# Editing a minibinder against a thioredoxin domain-containing protein

The target is a thioredoxin domain-containing protein, or possibly one domain of it: MFRLMSSRSRQISQHLNRPHNFHASARKMVQVGDAVPSVDLFEAKPGAKVDLSKELASGKGVIVGVPAAFSPGCSNHHIPGYINSKKLADAGKVFVISVNDPFVMGAWAESLDADKKSGIRFLADPHAEFNKKLDTLFDSAAVFGQDRSKRYALVTEDGKVKSVHIEPDNTGVNESAAEKVFA

The starting design is a 67-residue minibinder: MKITQEFIDKLMEAGNEEELYELMREEGASEEKVDKLREWYEEYIKFTGAKKPSFGVLAYIKWYLNQ

Backbone model:
Amino acid sequence: MFRLMSSRSRQISQHLNRPHNFHASARKMVQVGDAVPSVDLFEAKPGAKVDLSKELASGKGVIVGVPAAFSPGCSNHHIPGYINSKKLADAGKVFVISVNDPFVMGAWAESLDADKKSGIRFLADPHAEFNKKLDTLFDSAAVFGQDRSKRYALVTEDGKVKSVHIEPDNTGVNESAAEKVFA
Amino acid sequence: MKITQEFIDKLMEAGNEEELYELMREEGASEEKVDKLREWYEEYIKFTGAKKPSFGVLAYIKWYLNQ
């Protein structure tokens, strides 16, 4: 009876041991129910740190991600739609995020909302850390040496994502437009 | 003043910040506008390490010079 049951132990499933790629394959895009990431974002200057997980810990919010400050789609259609929306006052705290330095981001905010009447806050994600955690980057590395953010909007409540509006073509102004998000 | 794409292209090719400011002066920017932009741009360079203006910097200059 000393036939070791070792014959079953010889059925070794070969586990693929590429550890550096394993975590990349586990990435998934932001979903309803996800927490707002805790990341230092920057408002107009490097010393002005903002953490959206704290800002949005309670109450309503909207996070609008855009591919680039000063790009025509962002500047002419997408963000003016939020600034001019009648429903903006009921949306809670509204933030616009871009993979940009805080200086350009602040300049862009000035160009769109100089009197600051909208209450929308413009935050830089200069190292793309916030967008990495959401998995909302798309590959523009061949042109820019780094990824850029997809265009998206997240409705939040009490620190959690309530709805997700990501542009399927990465850059169009449709699913994430204010009239759809506030519908 | 009207800011043309030809001017923006010249700014994109500027080899350093002093060339960028001189191009602005040649386009008719006042010393007050140049000095104010310089203060902003030098902080941008300090933070980013950039050697040339980004697309966003060029777009800001275009907007700023029309103010």
């Amino acid at each position: 009876m000393f036939r070791l049951m070792s014959s079953r132990s010889r059925q070794i499933s070969q586990h693929l041991n590429r550890p550096h790629n394993f975590h990349a394959s586990a990435r998934k895009m932001v979903q309803v129910g996800d927490a707002v990431p805790s990341v230092d974002l920057f408002e107009a200057k490097p010393g002005a740190k903002v953490d959206l997980s704290k800002e949005l810990a309670s109450g309503k919010g909207v996070i609008v991600g855009v591919p680039a400050a000063f790009s025509p789609g962002c500047s002419n259609h997408h963000i003016p739609g939020y600034i001019n929306s009648k429903k903006l006052a009921d949306a809670g705290k509204v933030f616009v995020i871009s993979v940009n330095d805080p200086f350009v981001m602040g300049a862009w905010a000035e160009s769109l909302d100089a009197d600051k009447k909208s209450g929308i806050r413009f935050l830089a994600d200069p190292h793309a850390e916030f967008n990495k955690k959401l998995d909302t980057l798309f590959d523009s590395a061949a042109v820019f040496g780094q990824d850029r953010s997809k265009r998206y909007a997240l409705v939040t409540e009490d620190g959690k994502v309530k709805s997700v509006h990501i542009e399927p073509d990465n850059t169009g102004v449709n699913e994430s437009a204010a009239e759809k998000v506030f519908a | 003043m009207k800011i043309t794409q030809e001017f923006i292209d010249k700014l994109m090719e500027a080899g350093n910040e002093e060339e960028l400011y001189e191009l602005m002066r040649e386009e008719g920017a006042s010393e007050e506008k140049v000095d104010k932009l310089r203060e902003w741009y030098e902080e941008y360079i300090k933070f980013t390490g950039a050697k040339k203006p980004s697309f966003g910097v060029l777009a800001y200059i275009k907007w700023y010079l029309n103010q």

The site on the target includes a helical stretch bearing P102, F103, V104, A107, E110 and S111, with loop residues such as P46, F70, S71 and D101 nearby. Helix 3 of the binder lies against the region around F103, and helix 4 reaches F70, A107 and E110. All structures and binding effects described here are computed predictions, not measurements. Each variant is compared with the parent sequence, meaning the best design up to that point.

## Helix 3 and the F103 patch

The first edit is E43K, in helix 3, where the glutamate rests against the target's F103. The variant scores far below the parent sequence. No reliable binding arrangement is predicted. Reversing the charge may disturb the local electrostatics, but a single packing contact does not explain so large a drop.

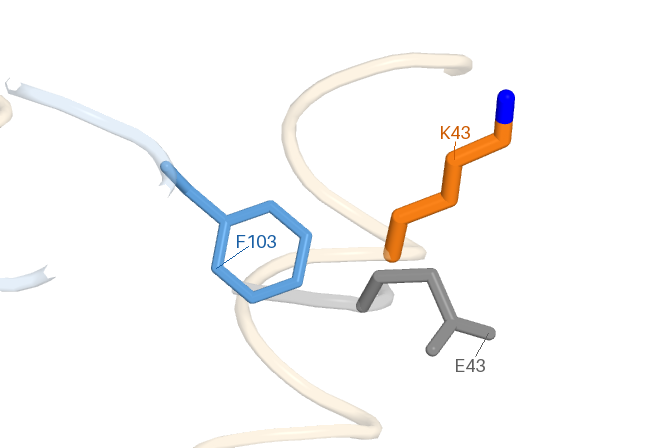
E43K beside the target's F103, with the old side chain in gray, the new one in orange and target residues in blue. Each close-up shows one of several predicted models, with close polar atoms joined by dashes; the text goes by what most predictions agree on, which may be fewer bonds.

Y44K and F47I together replace two aromatic residues of helix 3. Y44 touches the target's D101, F103 and V104, while F47 touches P46, D101, P102 and F103. This pair also scores far below the parent sequence, and the model cannot place it with confidence. The largely nonpolar patch probably favors broad rings over a charged chain and a short branched one, though the two effects cannot be separated.

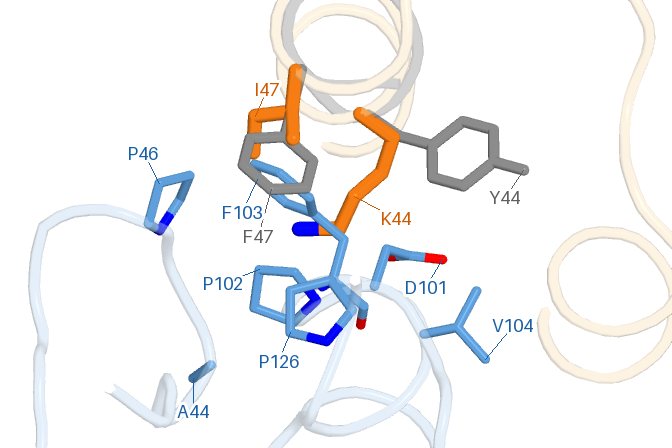
Y44K and F47I overlaid on the parent's pose, near the target's P46, D101, P102, F103 and V104.

## Helix 4 and the F70 loop

A59P alters a small helix 4 residue that sits against the target's F70. The result scores far below the parent sequence, with no dependable pose. Proline lacks the backbone NH needed for helical hydrogen bonding, so it likely distorts this helix.

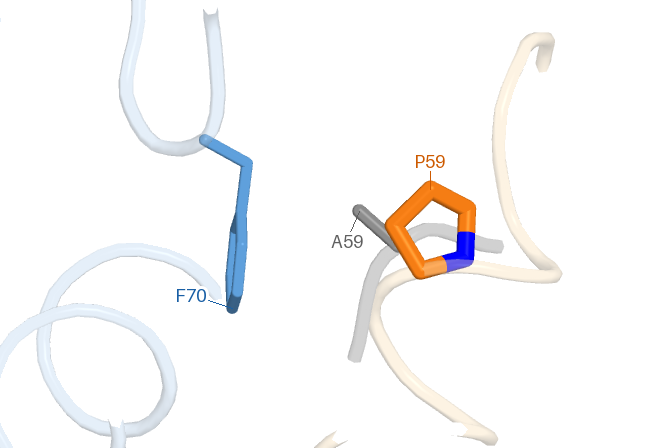
A59P overlaid on the parent's pose, beside the target's F70.

G56E adds a side chain to helix 4 where glycine only grazes the target's F70 and V104. It scores above the parent sequence and is carried forward. The glutamate packs against A69, F70 and V104, hydrogen bonds to N100 and forms a salt bridge with R148. It appears to fill unused space while bringing a negative charge to suitable partners.

Other binder contacts shift too. K36 gains a salt bridge to the target's E110, F55 reaches A68 and F144, and W40 loses touch with V104.

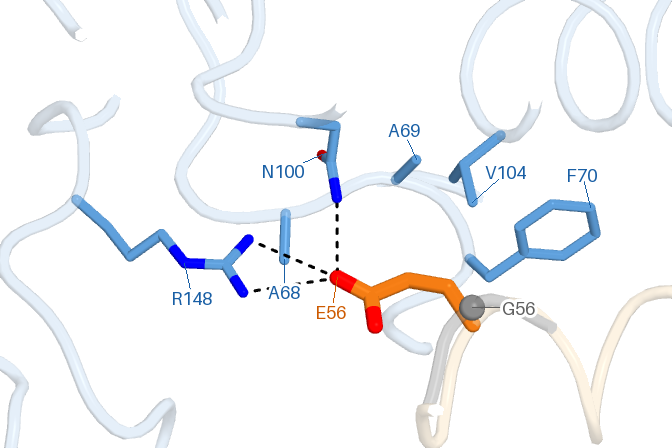
G56E among the target's A69, F70, N100, V104 and R148.

Y60L changes a helix 4 tyrosine that lies against the target's F70 and A107 and now hydrogen bonds to E110. The variant scores far below the parent sequence. Leucine keeps both packing partners but cannot make the hydrogen bond. The binder's K36 also loses its salt bridge, W40 leaves A107 and E56 leaves F70, while W40 and Y44 gain contact with V104. Tyrosine's shape and hydroxyl may help seat the surrounding interface.

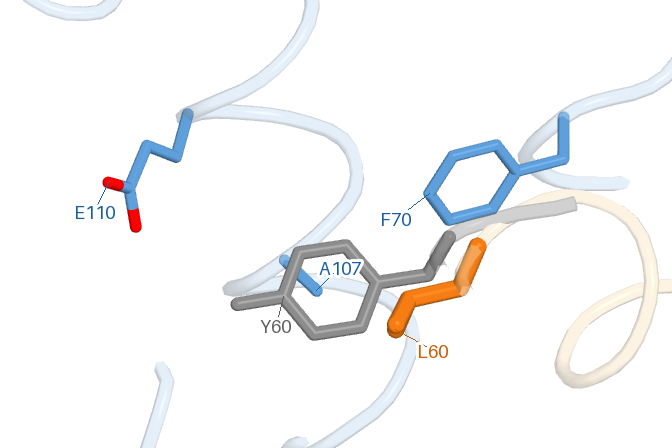
Y60L with the target's F70, A107 and E110.

Y44F and E56R come as a pair. In the current parent, Y44 touches the target's D101, and E56 makes its packing contacts and its bonds to N100 and R148. The combination scores far below the parent sequence and yields no convincing complex. Placing arginine next to R148 is a plausible cause, but this variant cannot distinguish that from the loss of the tyrosine hydroxyl.

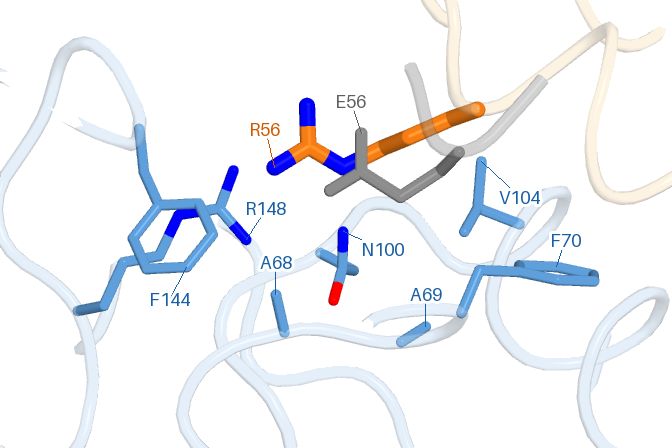
E56R, one of the two edits, overlaid on the parent's pose near the target's F70, N100 and R148.

## The rim around E110

K36M replaces the helix 3 lysine that forms a salt bridge with the target's E110. It scores far below the parent sequence. Methionine makes no lasting contact with the target, and the binder's F55 slips off A68. The loss of a charge pair is a reasonable explanation in this parent, since methionine is similar in length but neutral.

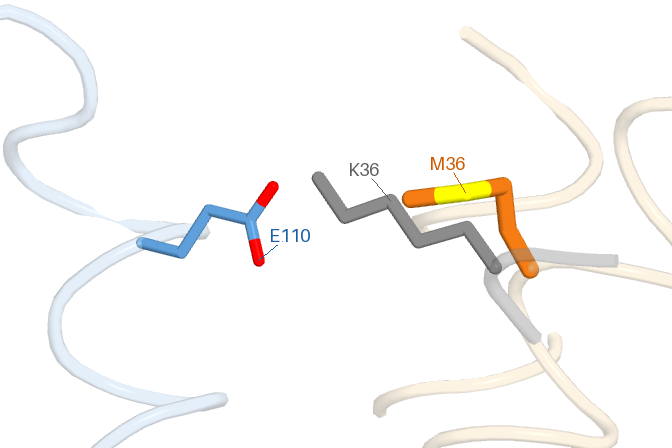
K36M near the target's E110.

Y60W puts a larger ring in place of the tyrosine that touches the target's F70 and A107 and bonds to E110. This variant, too, scores far below the parent sequence. Tryptophan retains the two packing contacts and lacks the hydrogen bond, as leucine does. Aromatic bulk alone seems insufficient here.

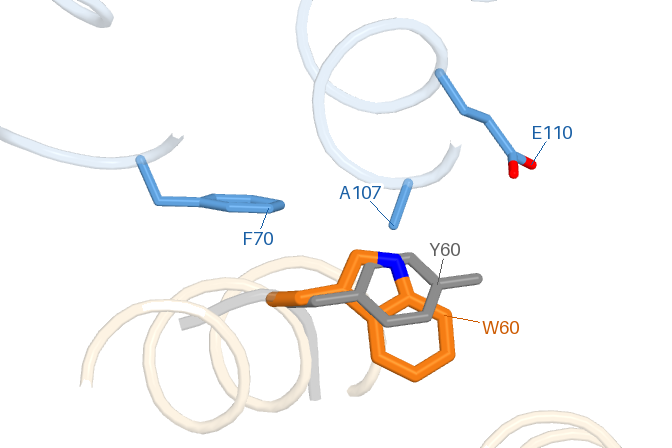
Y60W with the target's F70, A107 and E110.

Y60G removes that side chain altogether, along with its means of reaching F70, A107 and E110. The design scores far below the parent sequence, and its position on the target becomes uncertain. Glycine probably leaves a gap and makes helix 4 less stable.

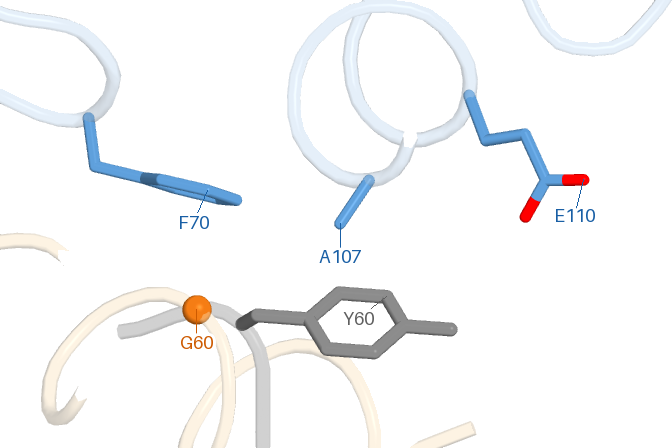
Y60G beside the target's F70, A107 and E110.

## Helix 4 beside N100 and R148

E56R is now made alone, replacing the glutamate that bonds to the target's N100 and R148 and packs against A69, F70 and V104. It scores far below the parent sequence, again without a trustworthy pose. A long positive side chain near R148 would be expected to turn attraction into repulsion. This edit is enough to account for the earlier result with Y44F, whose own effect remains unknown.

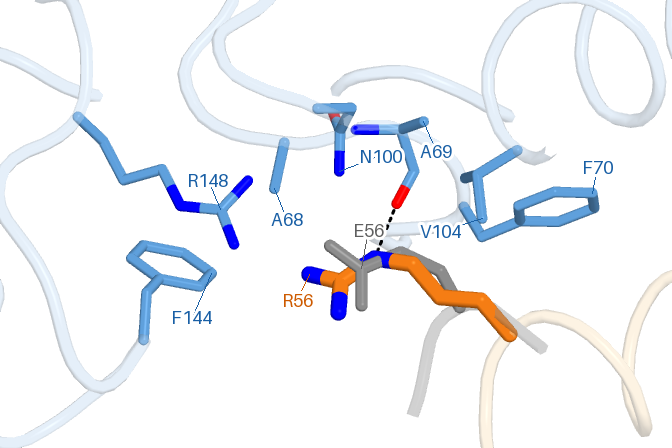
E56R among the target's A69, F70, N100, V104 and R148.

E56T and A59F change the same glutamate and the alanine that touches the target's F70. Together they score far below the parent sequence, and no clear binding mode emerges. Threonine is uncharged and probably too short to reach R148, while phenylalanine may crowd F70. Either could be responsible.

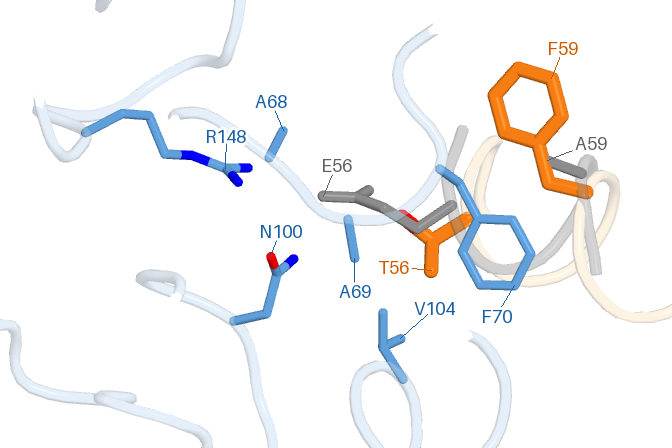
E56T and A59F overlaid on the parent's pose, near the target's F70, N100 and R148.

## The scaffold and the aromatic contacts

M12G lies in helix 1, where the methionine has no persistent contact with the target. The variant scores above the parent sequence and takes its place. Glycine makes no contact either, but the binder's Y44 regains V104, E56 leaves A69, and both K36 and Y60 lose their bonds to E110.

These contacts do not explain the gain, which may come from a shift in how the binder's helices pack. They do show that a design can score higher without the E110 bonds, so those bonds may be only part of the story at positions 36 and 60.

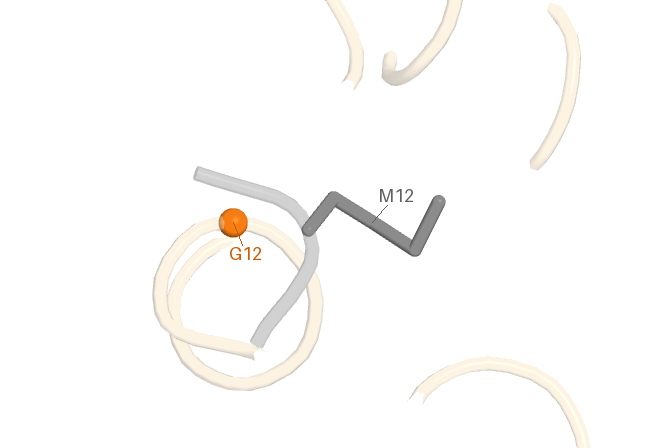
M12G, with the old binder overlaid on the new pose and no target residue close enough to be drawn.

Y44P replaces the helix 3 tyrosine that covers the target's D101, F103 and V104. It scores far below the parent sequence, with no well-defined complex. Proline removes the aromatic ring and probably kinks the helix that carries the neighboring contacts.

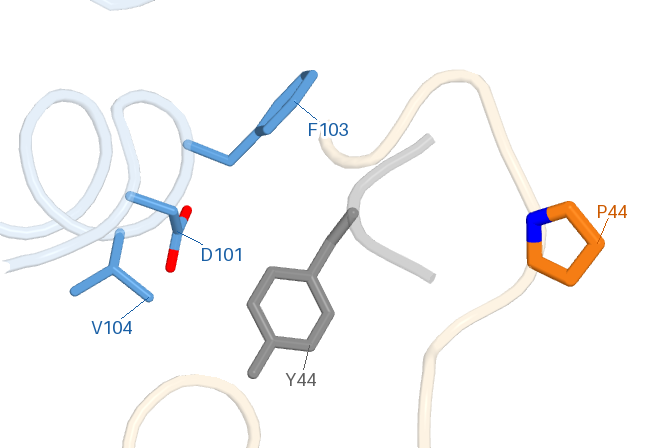
Y44P overlaid on the parent's pose, near the target's D101, F103 and V104.

A29V and F47Y pair an edit in a binder loop with one in helix 3. A29 has no regular target partner, whereas F47 lies against P46, D101, P102 and F103. The variant scores above the parent sequence, and both edits are kept. V29 stays clear of the target, and Y47 touches the same four residues. Its hydroxyl may suit the polar edge of the patch, but no new bond appears and neither edit can be credited alone.

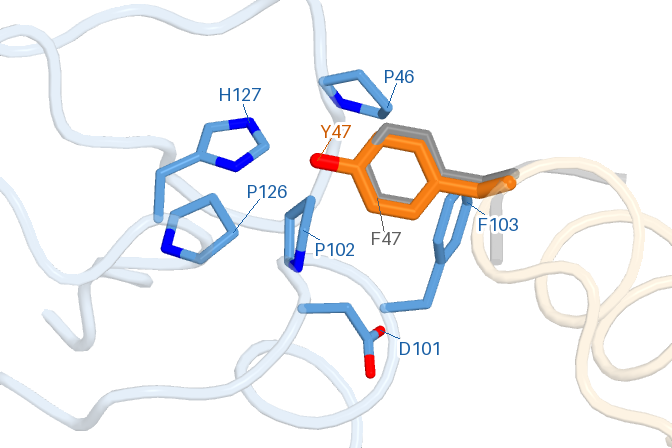
F47Y with the target's P46, D101, P102, F103, P126 and H127.

F55V and Y60F both fall in helix 4. F55 touches the target's A68, F70, S71 and F144, and Y60 touches F70 and A107. The pair scores far below the parent sequence. V55 loses all four contacts, while F60 keeps both of its own. The shorter reach of valine is a likely cause, although removing the hydroxyl at position 60 may contribute.

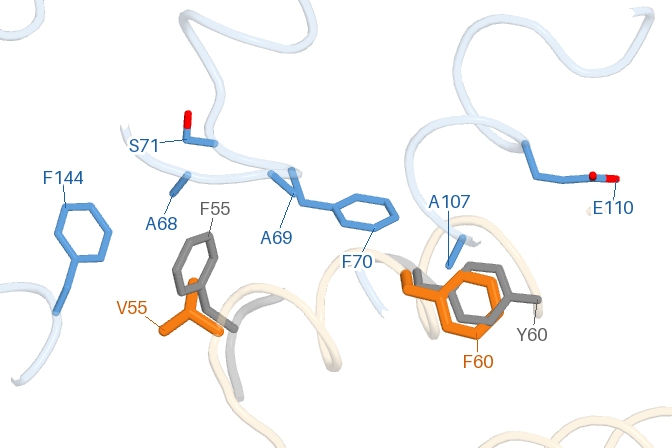
F55V and Y60F with the target's A68, F70, S71, A107, E110 and F144.

Y47M exchanges the ring lying against the target's P46, D101, P102 and F103 for a flexible chain. It scores far below the parent sequence. Methionine reaches only P46 and F103. The binder's Y44 gains a hydrogen bond to D101, but W40 loses V104 and F55 loses S71. A flat ring seems to cover this patch better, consistent with the earlier variant containing F47I.

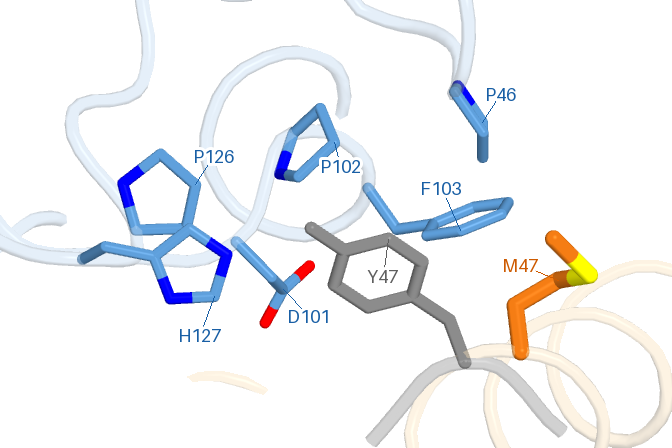
Y47M with the target's P46, D101, P102 and F103.

## What the target wants from a binder

The best design carries M12G, A29V, F47Y and G56E. It scores far above the starting design, and its interface is predicted with confidence.

Its sequence is: MKITQEFIDKLGEAGNEEELYELMREEGVSEEKVDKLREWYEEYIKYTGAKKPSFEVLAYIKWYLNQ

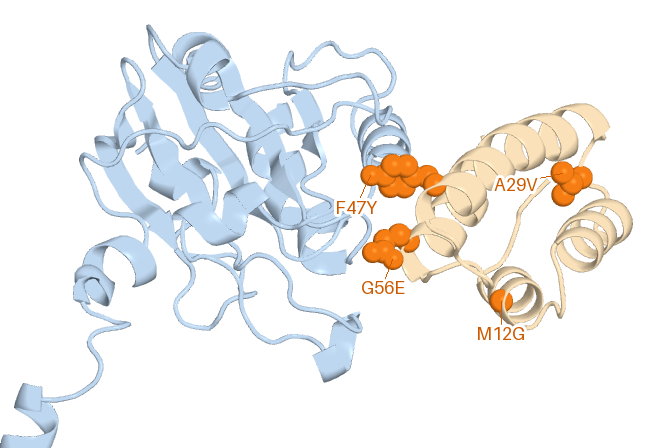
The final complex, with the target in pale blue, the binder in pale orange and the side chains that differ from the start as orange spheres.

The predictions favor aromatic cover over two patches. On helix 3, the binder's W40, Y44 and a phenylalanine or tyrosine at 47 surround the target's F103. On helix 4, F55 and Y60 flank the target's F70, with a small alanine at 59. Tyrosine is preferred at 60 over leucine, tryptophan or glycine. The binder's W40, T48 and W63 all contribute contacts, but their alternatives are untested.

The clearest polar preference is glutamate at binder position 56, facing the target's N100 and R148. The predictions also favor keeping E43 and K36, although their contacts do not fully explain why. They disfavor a positive charge at 43 or 56, proline within either contact helix, and smaller nonaromatic side chains in place of the interface rings.